# Mutating an antibody Fv against a Mor transcription activator family protein

Target, a Mor transcription activator family protein from Eubacteriales: MKYVKAHDVLPEEMVKILQEYVDGKYLYIPRKDENHKSWGEESGIRGSLKIRNNEIYKKYMDGATITELTQEYYLSEKSIRRIISKEKLLCS

Starting Fv (each chain numbered sequentially; H: heavy, L: light, target residues unprefixed): VH: QVQLQQPGTELVKPGASVKLSCKASGYTFTEYFIHWVKQRPGQGLEWIGHINANIGSTNYNEKFKRMATLTVDKSSSTAYMQLSSLTSEDSAVYYCARTSVENKQGMDYWGQGTSVTVSS VL: EIQMTQTTSSLSASLGDRVTISCRASQDISSYLNWYQQKPDGTVKLLIYYASKLASGVPSRFSGSGSGTDYSLTISNLEQEDIATYFCQQSYTTSGTFGGGTKLEIK

Co-folded model of the target and the binder:
């Protein structure tokens, strides 16, 4: 099994952040996969995305246009539309 | 059949306020924004603002923020625009129109407009 | 804010003609462009949304085209009922700026 030391590939500040969650252990980082999601994970990066997506939906319901949202959040129109559709299902 | 009903005329003295109504029928009121649009005689169309008929959130054209207030009454399916501190520059036809909150595909139905005359 | 320009303020055409009305945006609006018809009695109706999509109940002699900053409304086989003023509107931003309008008359 092949392992990489965190200090060899990540900035020191990032290593310090990781140590808040996993200290002195091995961490598996999966391949980049846009559809990979963990049920119930609400903290860290995934928690921030969940908050962001809810914010996008609220702004859309308040009257923001698709294009205004793409510019504000640096996402494609397709991504904005997908986020809105999914958030609508969560906010019945 | 979708309808947005507006009174035809309003006469107002300078410095007064007026509250314009837009009564909706023939559709689910709470699924739409209600927009308000100004047209002075012989002039083009000018967007004033809109309101989400369900949640009451508003957006205003900066030009109109100080004088226009948008509200809704969900129980009567009626949108209102209050215009305050009126001057002769505010004499115009005021339209209401709707857009779907979900798809925002243009203002597909318009009221007939209310002609507001501000005169001393 | 996004300025919408209709340089032709009025035009005349004969029954049966094909007419084209132009609209230019001050920036790219990515086809978020609507066309409205205002009849002489003040009645306003949506003709075209998203640059080229025909609104419900609108005759197929109306069509829209364009992209980026330049858009057009085309009326083929002009009829008497097409006497109206035509407005473009951007829906790229919430404020929804209108063009100045093009008045169409039948000669």

Every structure and binding outcome here came from computation rather than experiment.

## Design 1: H:Lys104Arg + L:Thr93Ser

The predicted effect of H:Lys104Arg + L:Thr93Ser on binding was favorable. In CDR-H3, arginine kept lysine's hydrogen bond to the target's Tyr60 backbone and added one to the Ala64 backbone, as suits a guanidinium group with several donors. That may have outweighed the packing lost on Gly63 (by H:104 and H:His50) and Glu68 (by L:93), though neither mutation was tested alone. Both were carried forward as the running best.

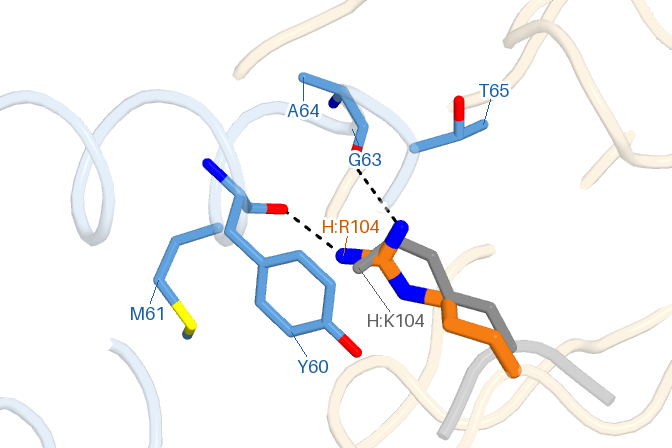
H:Lys104Arg, with the old side chain gray, the new one orange, and target residues including Tyr60 and Ala64 blue. Dashes in these pictures mark polar contacts in a single prediction; some don't hold up in repeat predictions, and the text doesn't count them.

## Design 2: H:Phe33Met + H:Val101Ile + L:Tyr92His

This variant was predicted to bind less avidly than the running best. In CDR-H1, methionine only grazed Asp62 and Gly63, where phenylalanine had packed. In CDR-L3, histidine kept tyrosine's backbone hydrogen bonds but lost the bond to Gln71. H:Ile101 still rested against Met61, and H:His50 regained Gly63, so the two losses seemed the likelier causes.

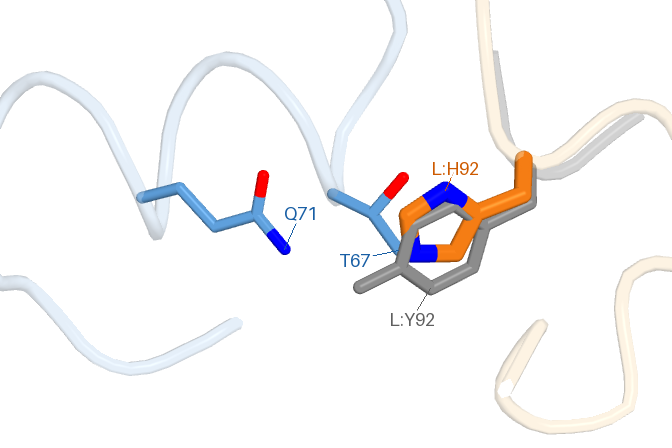
L:Tyr92His beside target Thr67 and Gln71.

## Design 3: H:Phe33Glu + L:Ser91Thr + L:Tyr92Phe

After these mutations, the binder was expected to hold on far more loosely than the running best. No reliable complex emerged, so any explanation rested on the earlier contacts. Glutamate probably brought a negative charge close to Asp62, while phenylalanine lacked a hydroxyl for Gln71. L:Ser91 had only brushed Thr65.

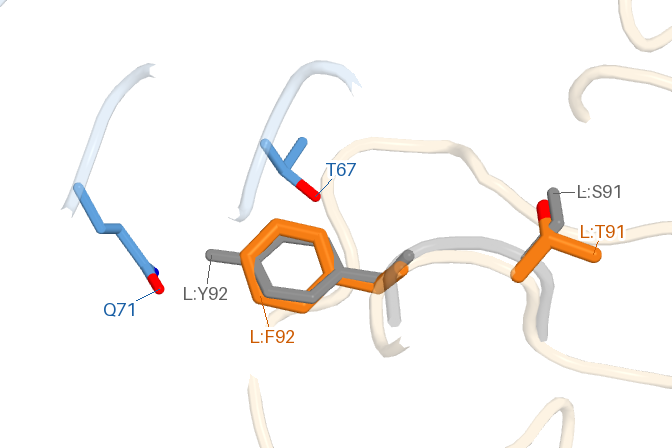
L:Tyr92Phe + L:Ser91Thr laid onto the earlier pose, with target Thr67 and Gln71.

## Design 4: H:Arg104Tyr + L:Tyr32Gln

With this pair, predicted binding ranked far below the running best, and the binder's placement was uncertain. In CDR-L1, L:Tyr32 had lain against Thr67 and hydrogen-bonded to Glu77 and Arg81. Glutamine offered polar groups but no ring, and H:Tyr104 was unlikely to reproduce arginine's bonds to the target backbone.

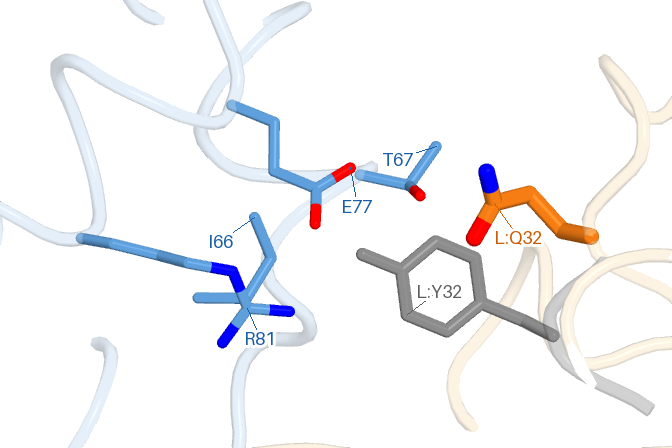
L:Tyr32Gln with target Thr67, Glu77 and Arg81.

## Design 5: H:His50Pro + H:Asn52Gly + L:Ser93Asp

The computed effect on binding was strongly unfavorable, leaving no dependable pose. Glycine removed the CDR-H2 amide that had bonded to the Met61 backbone, and proline may have distorted the same region. L:Asp93 also risked repulsion from nearby Glu68.

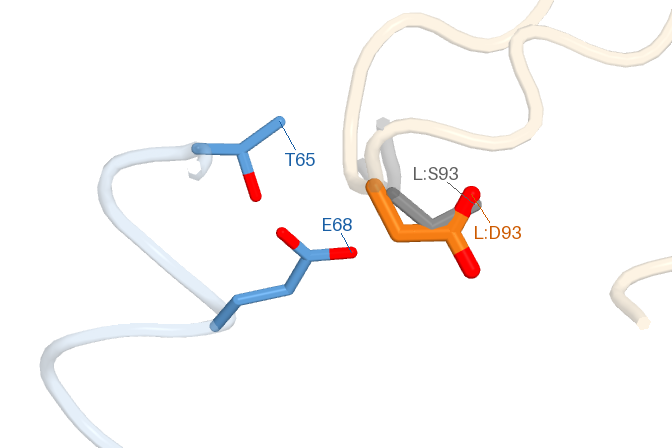
L:Ser93Asp laid onto the earlier pose, near target Thr65 and Glu68.

## Design 6: H:Phe33Met + L:Ser91Arg + L:Tyr92Lys

This variant was predicted to bind far less avidly than the running best, and could not be placed with confidence. It gave up the rings that had covered Asp62, Gly63 and Thr67. Adjacent long, positive side chains may also have crowded CDR-L3 near Thr65.

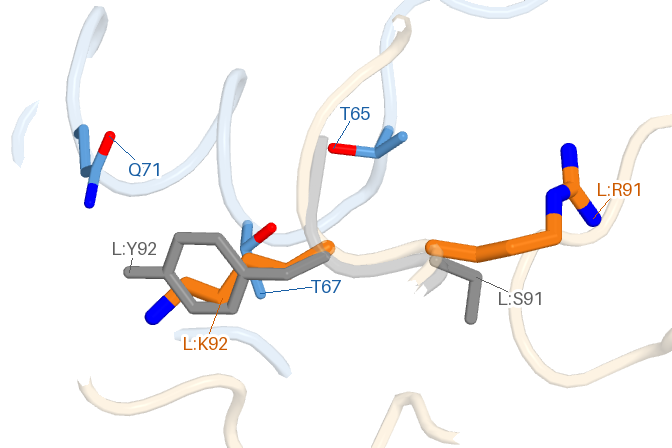
L:Tyr92Lys + L:Ser91Arg overlaid on the earlier pose, with target Thr65, Thr67 and Gln71.

## Design 7: H:Glu102Ser + L:Ser93Leu

After these mutations, the modelled hold was far looser than that of the running best. H:Glu102 had both packed against Lys88 and formed a salt bridge with it, and small, neutral serine could probably do neither. Leucine added hydrophobic bulk near Glu68. Without a trustworthy structure, the cause stayed open.

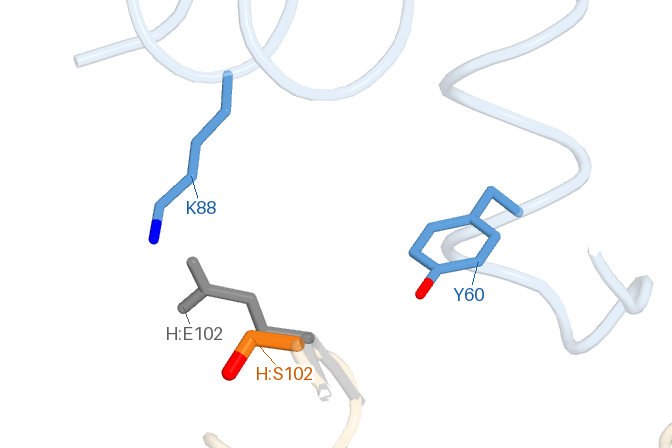
H:Glu102Ser laid onto the earlier pose, with target Tyr60 and Lys88.

## Design 8: H:Asn52Arg + H:Arg104Ser + L:Tyr92Leu

With this trio, the binder ranked far below the running best in predicted binding, and its pose was unresolved. The replaced residues had hydrogen-bonded to Gln71 and to the backbone from Tyr60 to Thr67. Such bonds demand precise reach, which the new side chains probably lacked.

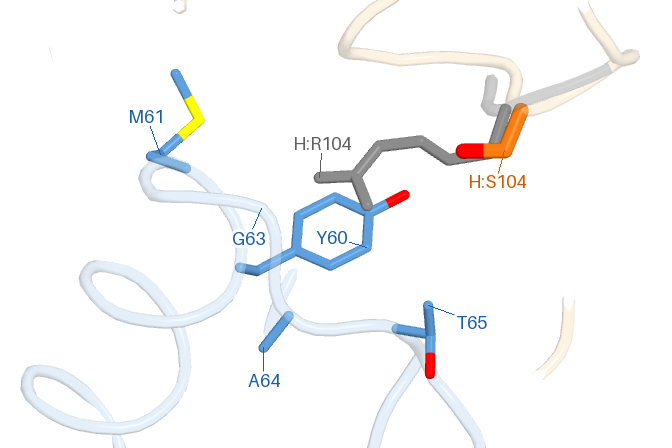
H:Arg104Ser overlaid on the earlier pose, near target Tyr60 and Ala64.

## Design 9: H:Phe33Ile + H:Val101Pro

The predicted effect on binding was strongly unfavorable, with no convincing complex. Branched isoleucine may have fitted poorly where a flat ring had covered Asp62 and Gly63. Proline replaced a valine that touched Met61, and its constrained backbone could have reshaped CDR-H3.

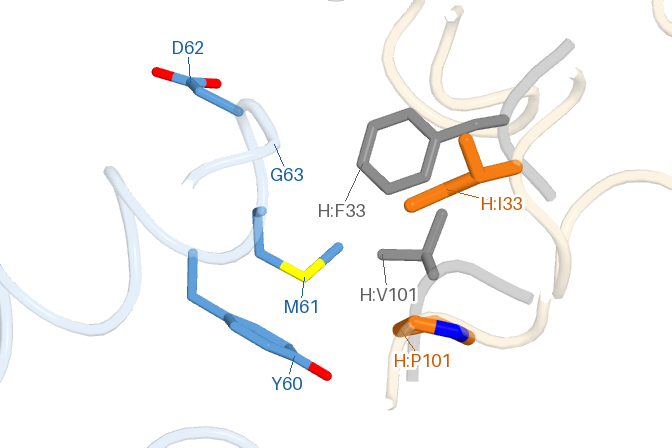
H:Phe33Ile + H:Val101Pro with target Tyr60 through Gly63.

## Design 10: L:Ser93Arg + L:Thr94Val

This variant was expected to bind far less avidly than the running best, and its new contacts were uncertain. L:Thr94 had hydrogen-bonded to Glu68 and the Gly63 backbone, whereas L:Ser93 had hardly met the target. Valine has threonine's shape without its hydroxyl, making that loss the more plausible cause.

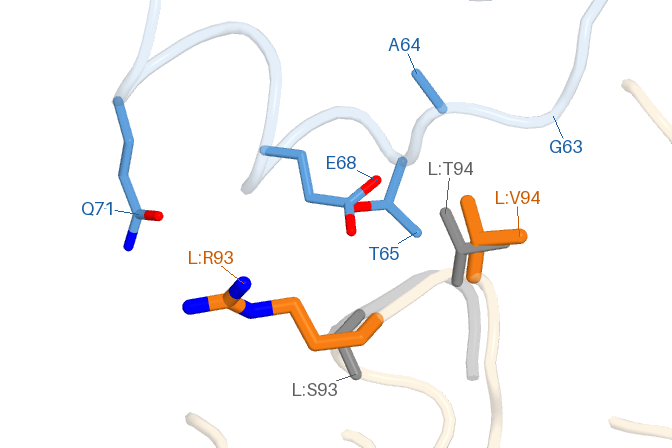
L:Thr94Val + L:Ser93Arg near target Gly63, Thr65 and Glu68.

## Design 11: H:Phe33Arg + L:Tyr32Ser + L:Tyr92Phe

After these mutations, the predicted grip was far looser than that of the running best, with no settled pose. Serine was probably too short to reach Glu77 and Arg81, and phenylalanine could not offer Gln71 a hydroxyl. Any attraction between H:Arg33 and Asp62 apparently failed to compensate.

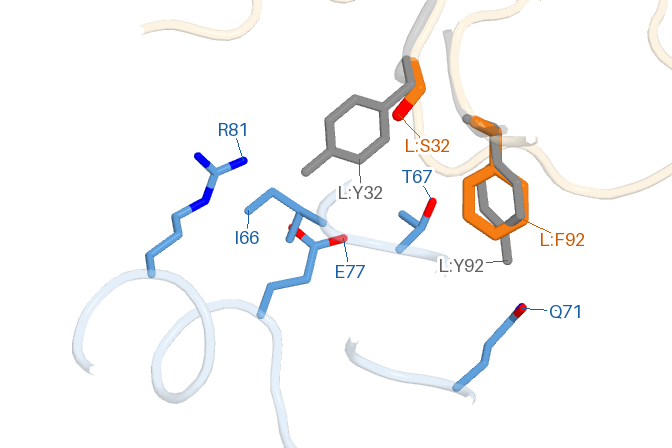
L:Tyr92Phe + L:Tyr32Ser laid onto the earlier pose, with target Thr67, Gln71, Glu77 and Arg81.

## Design 12: H:Ile55Met + H:Arg104Lys + L:Ser93Tyr

With these changes, computed binding fell far below the running best, and no reliable pose remained. Restoring lysine presumably cost the Ala64 bond, flexible methionine may have loosened the contact with Met61, and tyrosine could have crowded Thr65 and Glu68.

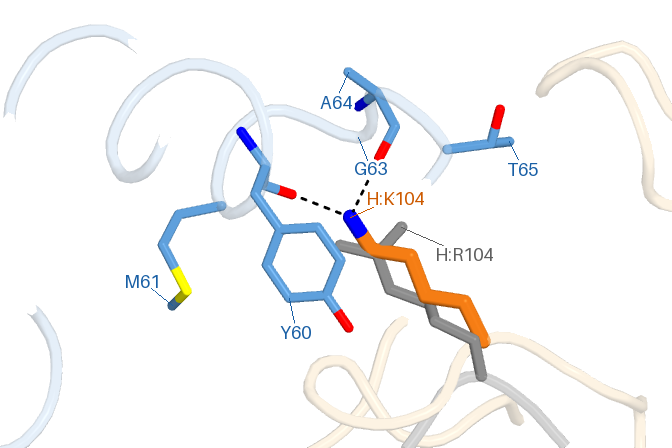
H:Arg104Lys near target Tyr60, Gly63 and Ala64.

## Design 13: H:Phe33Tyr + H:Arg104Lys

The predicted effect of this pair on binding was strongly unfavorable, and the complex was uncertain. Lysine had contacted the target in the starting design, which cast suspicion on tyrosine's added hydroxyl near Asp62 and Gly63. The earlier contacts did not explain so large a drop.

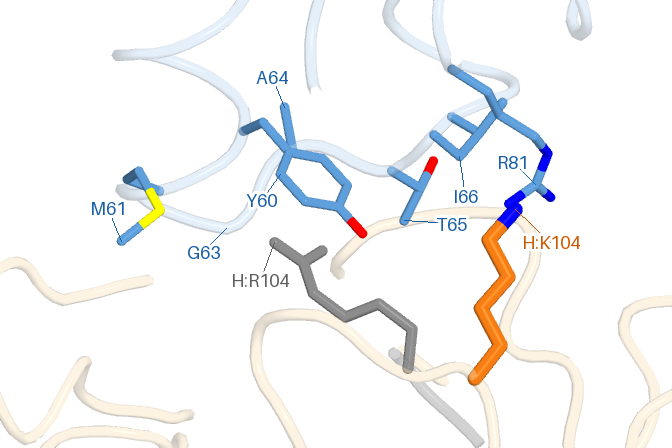
H:Arg104Lys overlaid on the earlier pose, with target Tyr60, Ala64 and Arg81.

## Design 14: L:Tyr32Thr + L:Ser91Ile + L:Tyr92Thr

This variant was predicted to bind less avidly than the running best. L:Thr32 lost the bonds to Glu77 and Arg81 and only skimmed Thr67. L:Thr92 kept its backbone bond to Thr65 and its Thr67 packing, but lost the bonds to Thr67 and Gln71. L:Ile91 stayed peripheral. Although H:His50 regained Gly63, the threonines seemed too short to replace the tyrosines.

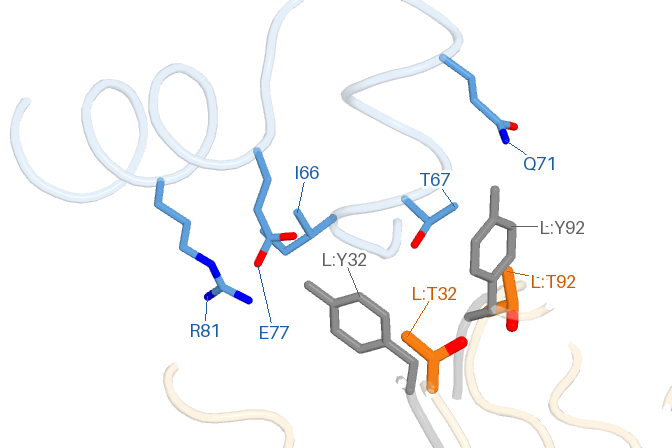
L:Tyr92Thr + L:Tyr32Thr with target Thr67, Gln71, Glu77 and Arg81.

## Design 15: H:Phe33Leu + L:Ser93Thr

After this pair, the binder was modelled as holding on more loosely than the running best. Leucine merely brushed Met61 and Gly63, and H:Ile55 lost its packing against Met61, although H:His50 and H:Arg104 gained contact with Gly63. L:Thr93 remained marginal, pointing to the missing ring as the likely cost.

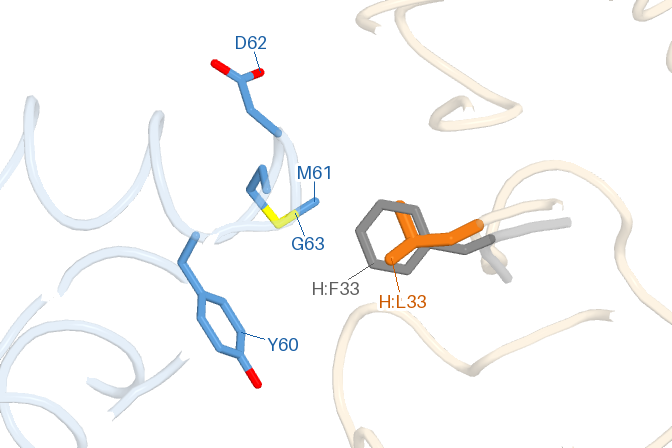
H:Phe33Leu with target Met61, Asp62 and Gly63.

## Design 16: H:Phe33Leu + H:Arg104Gly + L:Tyr32Gly

With these mutations, expected binding ranked far below the running best, without a credible pose. Besides the loss of the H:33 ring, the glycines deleted side chains that had bonded to Tyr60, Ala64, Glu77 and Arg81, and may have made both loops floppier.

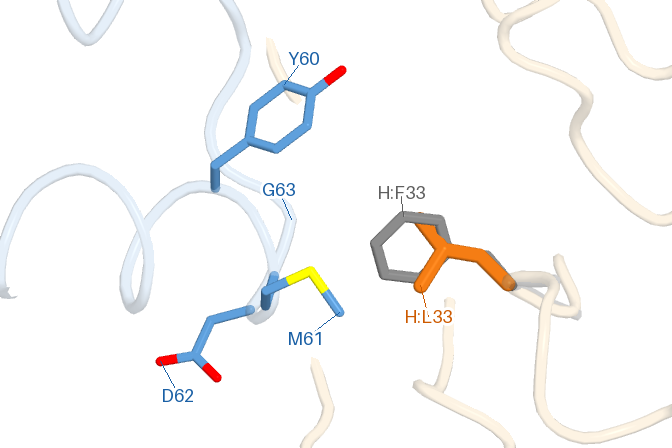
H:Phe33Leu laid onto the earlier pose, with target Tyr60 through Gly63.

## Design 17: H:Glu102Asp + H:Arg104Leu + L:Tyr32Asp

The computed effect on binding was strongly unfavorable, and the binder's position was undetermined. H:Asp102 kept its charge but had less reach toward Lys88, leucine lacked arginine's hydrogen-bond donors, and L:Asp32 may have repelled Glu77.

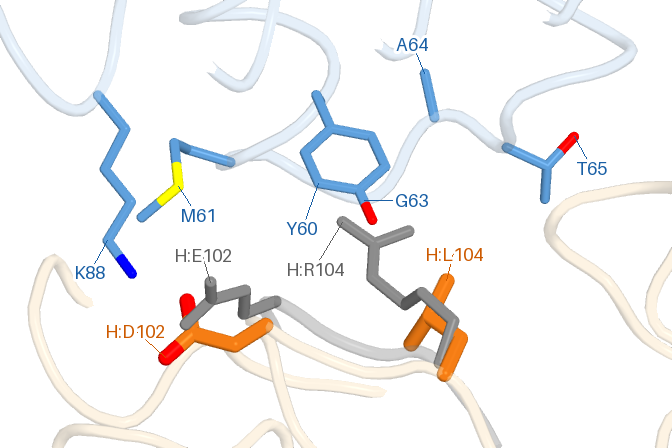
H:Arg104Leu + H:Glu102Asp overlaid on the earlier pose, with target Tyr60, Ala64 and Lys88.

## Design 18: H:Glu102Phe + H:Asn103Asp + L:Ser93Arg

This variant was predicted to bind more avidly than the running best. H:Phe102 gave up the Lys88 salt bridge, kept its backbone bond to Tyr60, and packed across Ile84, Ser85 and Lys88. Covering that helical surface may have been worth more than an ion pair competing with water. H:Asp103 made no lasting contact and L:Arg93 only grazed Thr65 and Glu68, but no mutation's contribution was isolated. All three were carried forward.

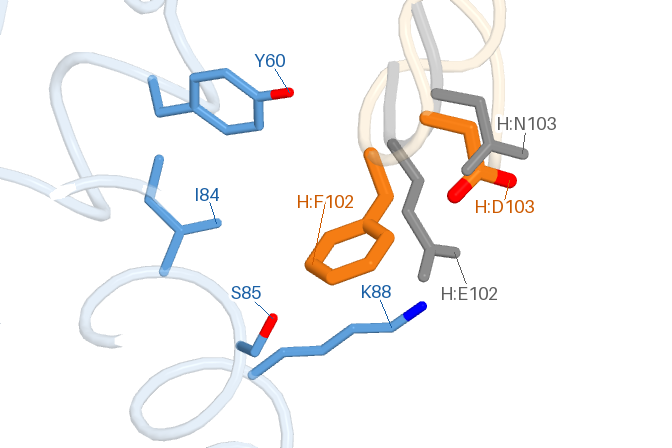
H:Glu102Phe + H:Asn103Asp with target Tyr60, Ile84, Ser85 and Lys88.

## H:Glu102Phe + H:Asn103Asp + H:Lys104Arg + L:Thr93Arg together

Design 18 was the best overall, with a confidently modelled interface and far better predicted binding than the start.

Its sequence: VH: QVQLQQPGTELVKPGASVKLSCKASGYTFTEYFIHWVKQRPGQGLEWIGHINANIGSTNYNEKFKRMATLTVDKSSSTAYMQLSSLTSEDSAVYYCARTSVFDRQGMDYWGQGTSVTVSS VL: EIQMTQTTSSLSASLGDRVTISCRASQDISSYLNWYQQKPDGTVKLLIYYASKLASGVPSRFSGSGSGTDYSLTISNLEQEDIATYFCQQSYRTSGTFGGGTKLEIK

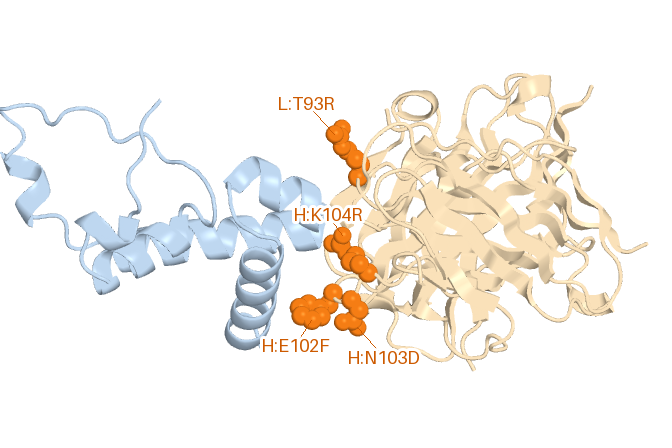
The whole final complex, with the target pale blue, the binder pale orange and side chains that differ from the start as orange spheres.

## What the predictions favored

The predictions favored a binder that hydrogen-bonded to the target backbone in and around the Gly63–Thr65 loop. Arginine at H:104 reached Tyr60 and Ala64, H:Asn52 reached Met61, and threonine at L:94 linked Gly63 with Glu68. H:Ser57 and H:Asn59 bonded to Asp62 but were never varied.

They also favored aromatic rings around this network: phenylalanine at H:33 over Asp62 and Gly63, phenylalanine at H:102 along Ile84, Ser85 and Lys88, and tyrosines at L:32 and L:92, which combined Thr67 packing with bonds to polar helix residues. Aliphatic H:Ile55 and H:Val101 covered Met61. Peripheral L:93 accommodated threonine, serine or arginine.

Designs that replaced H:Phe33, H:Arg104 or either tyrosine, removed the L:94 hydroxyl, or put proline or glycine into the binding loops were all predicted to bind worse. Because mutations always came in groups, these were changes to avoid on shared evidence rather than individually established causes.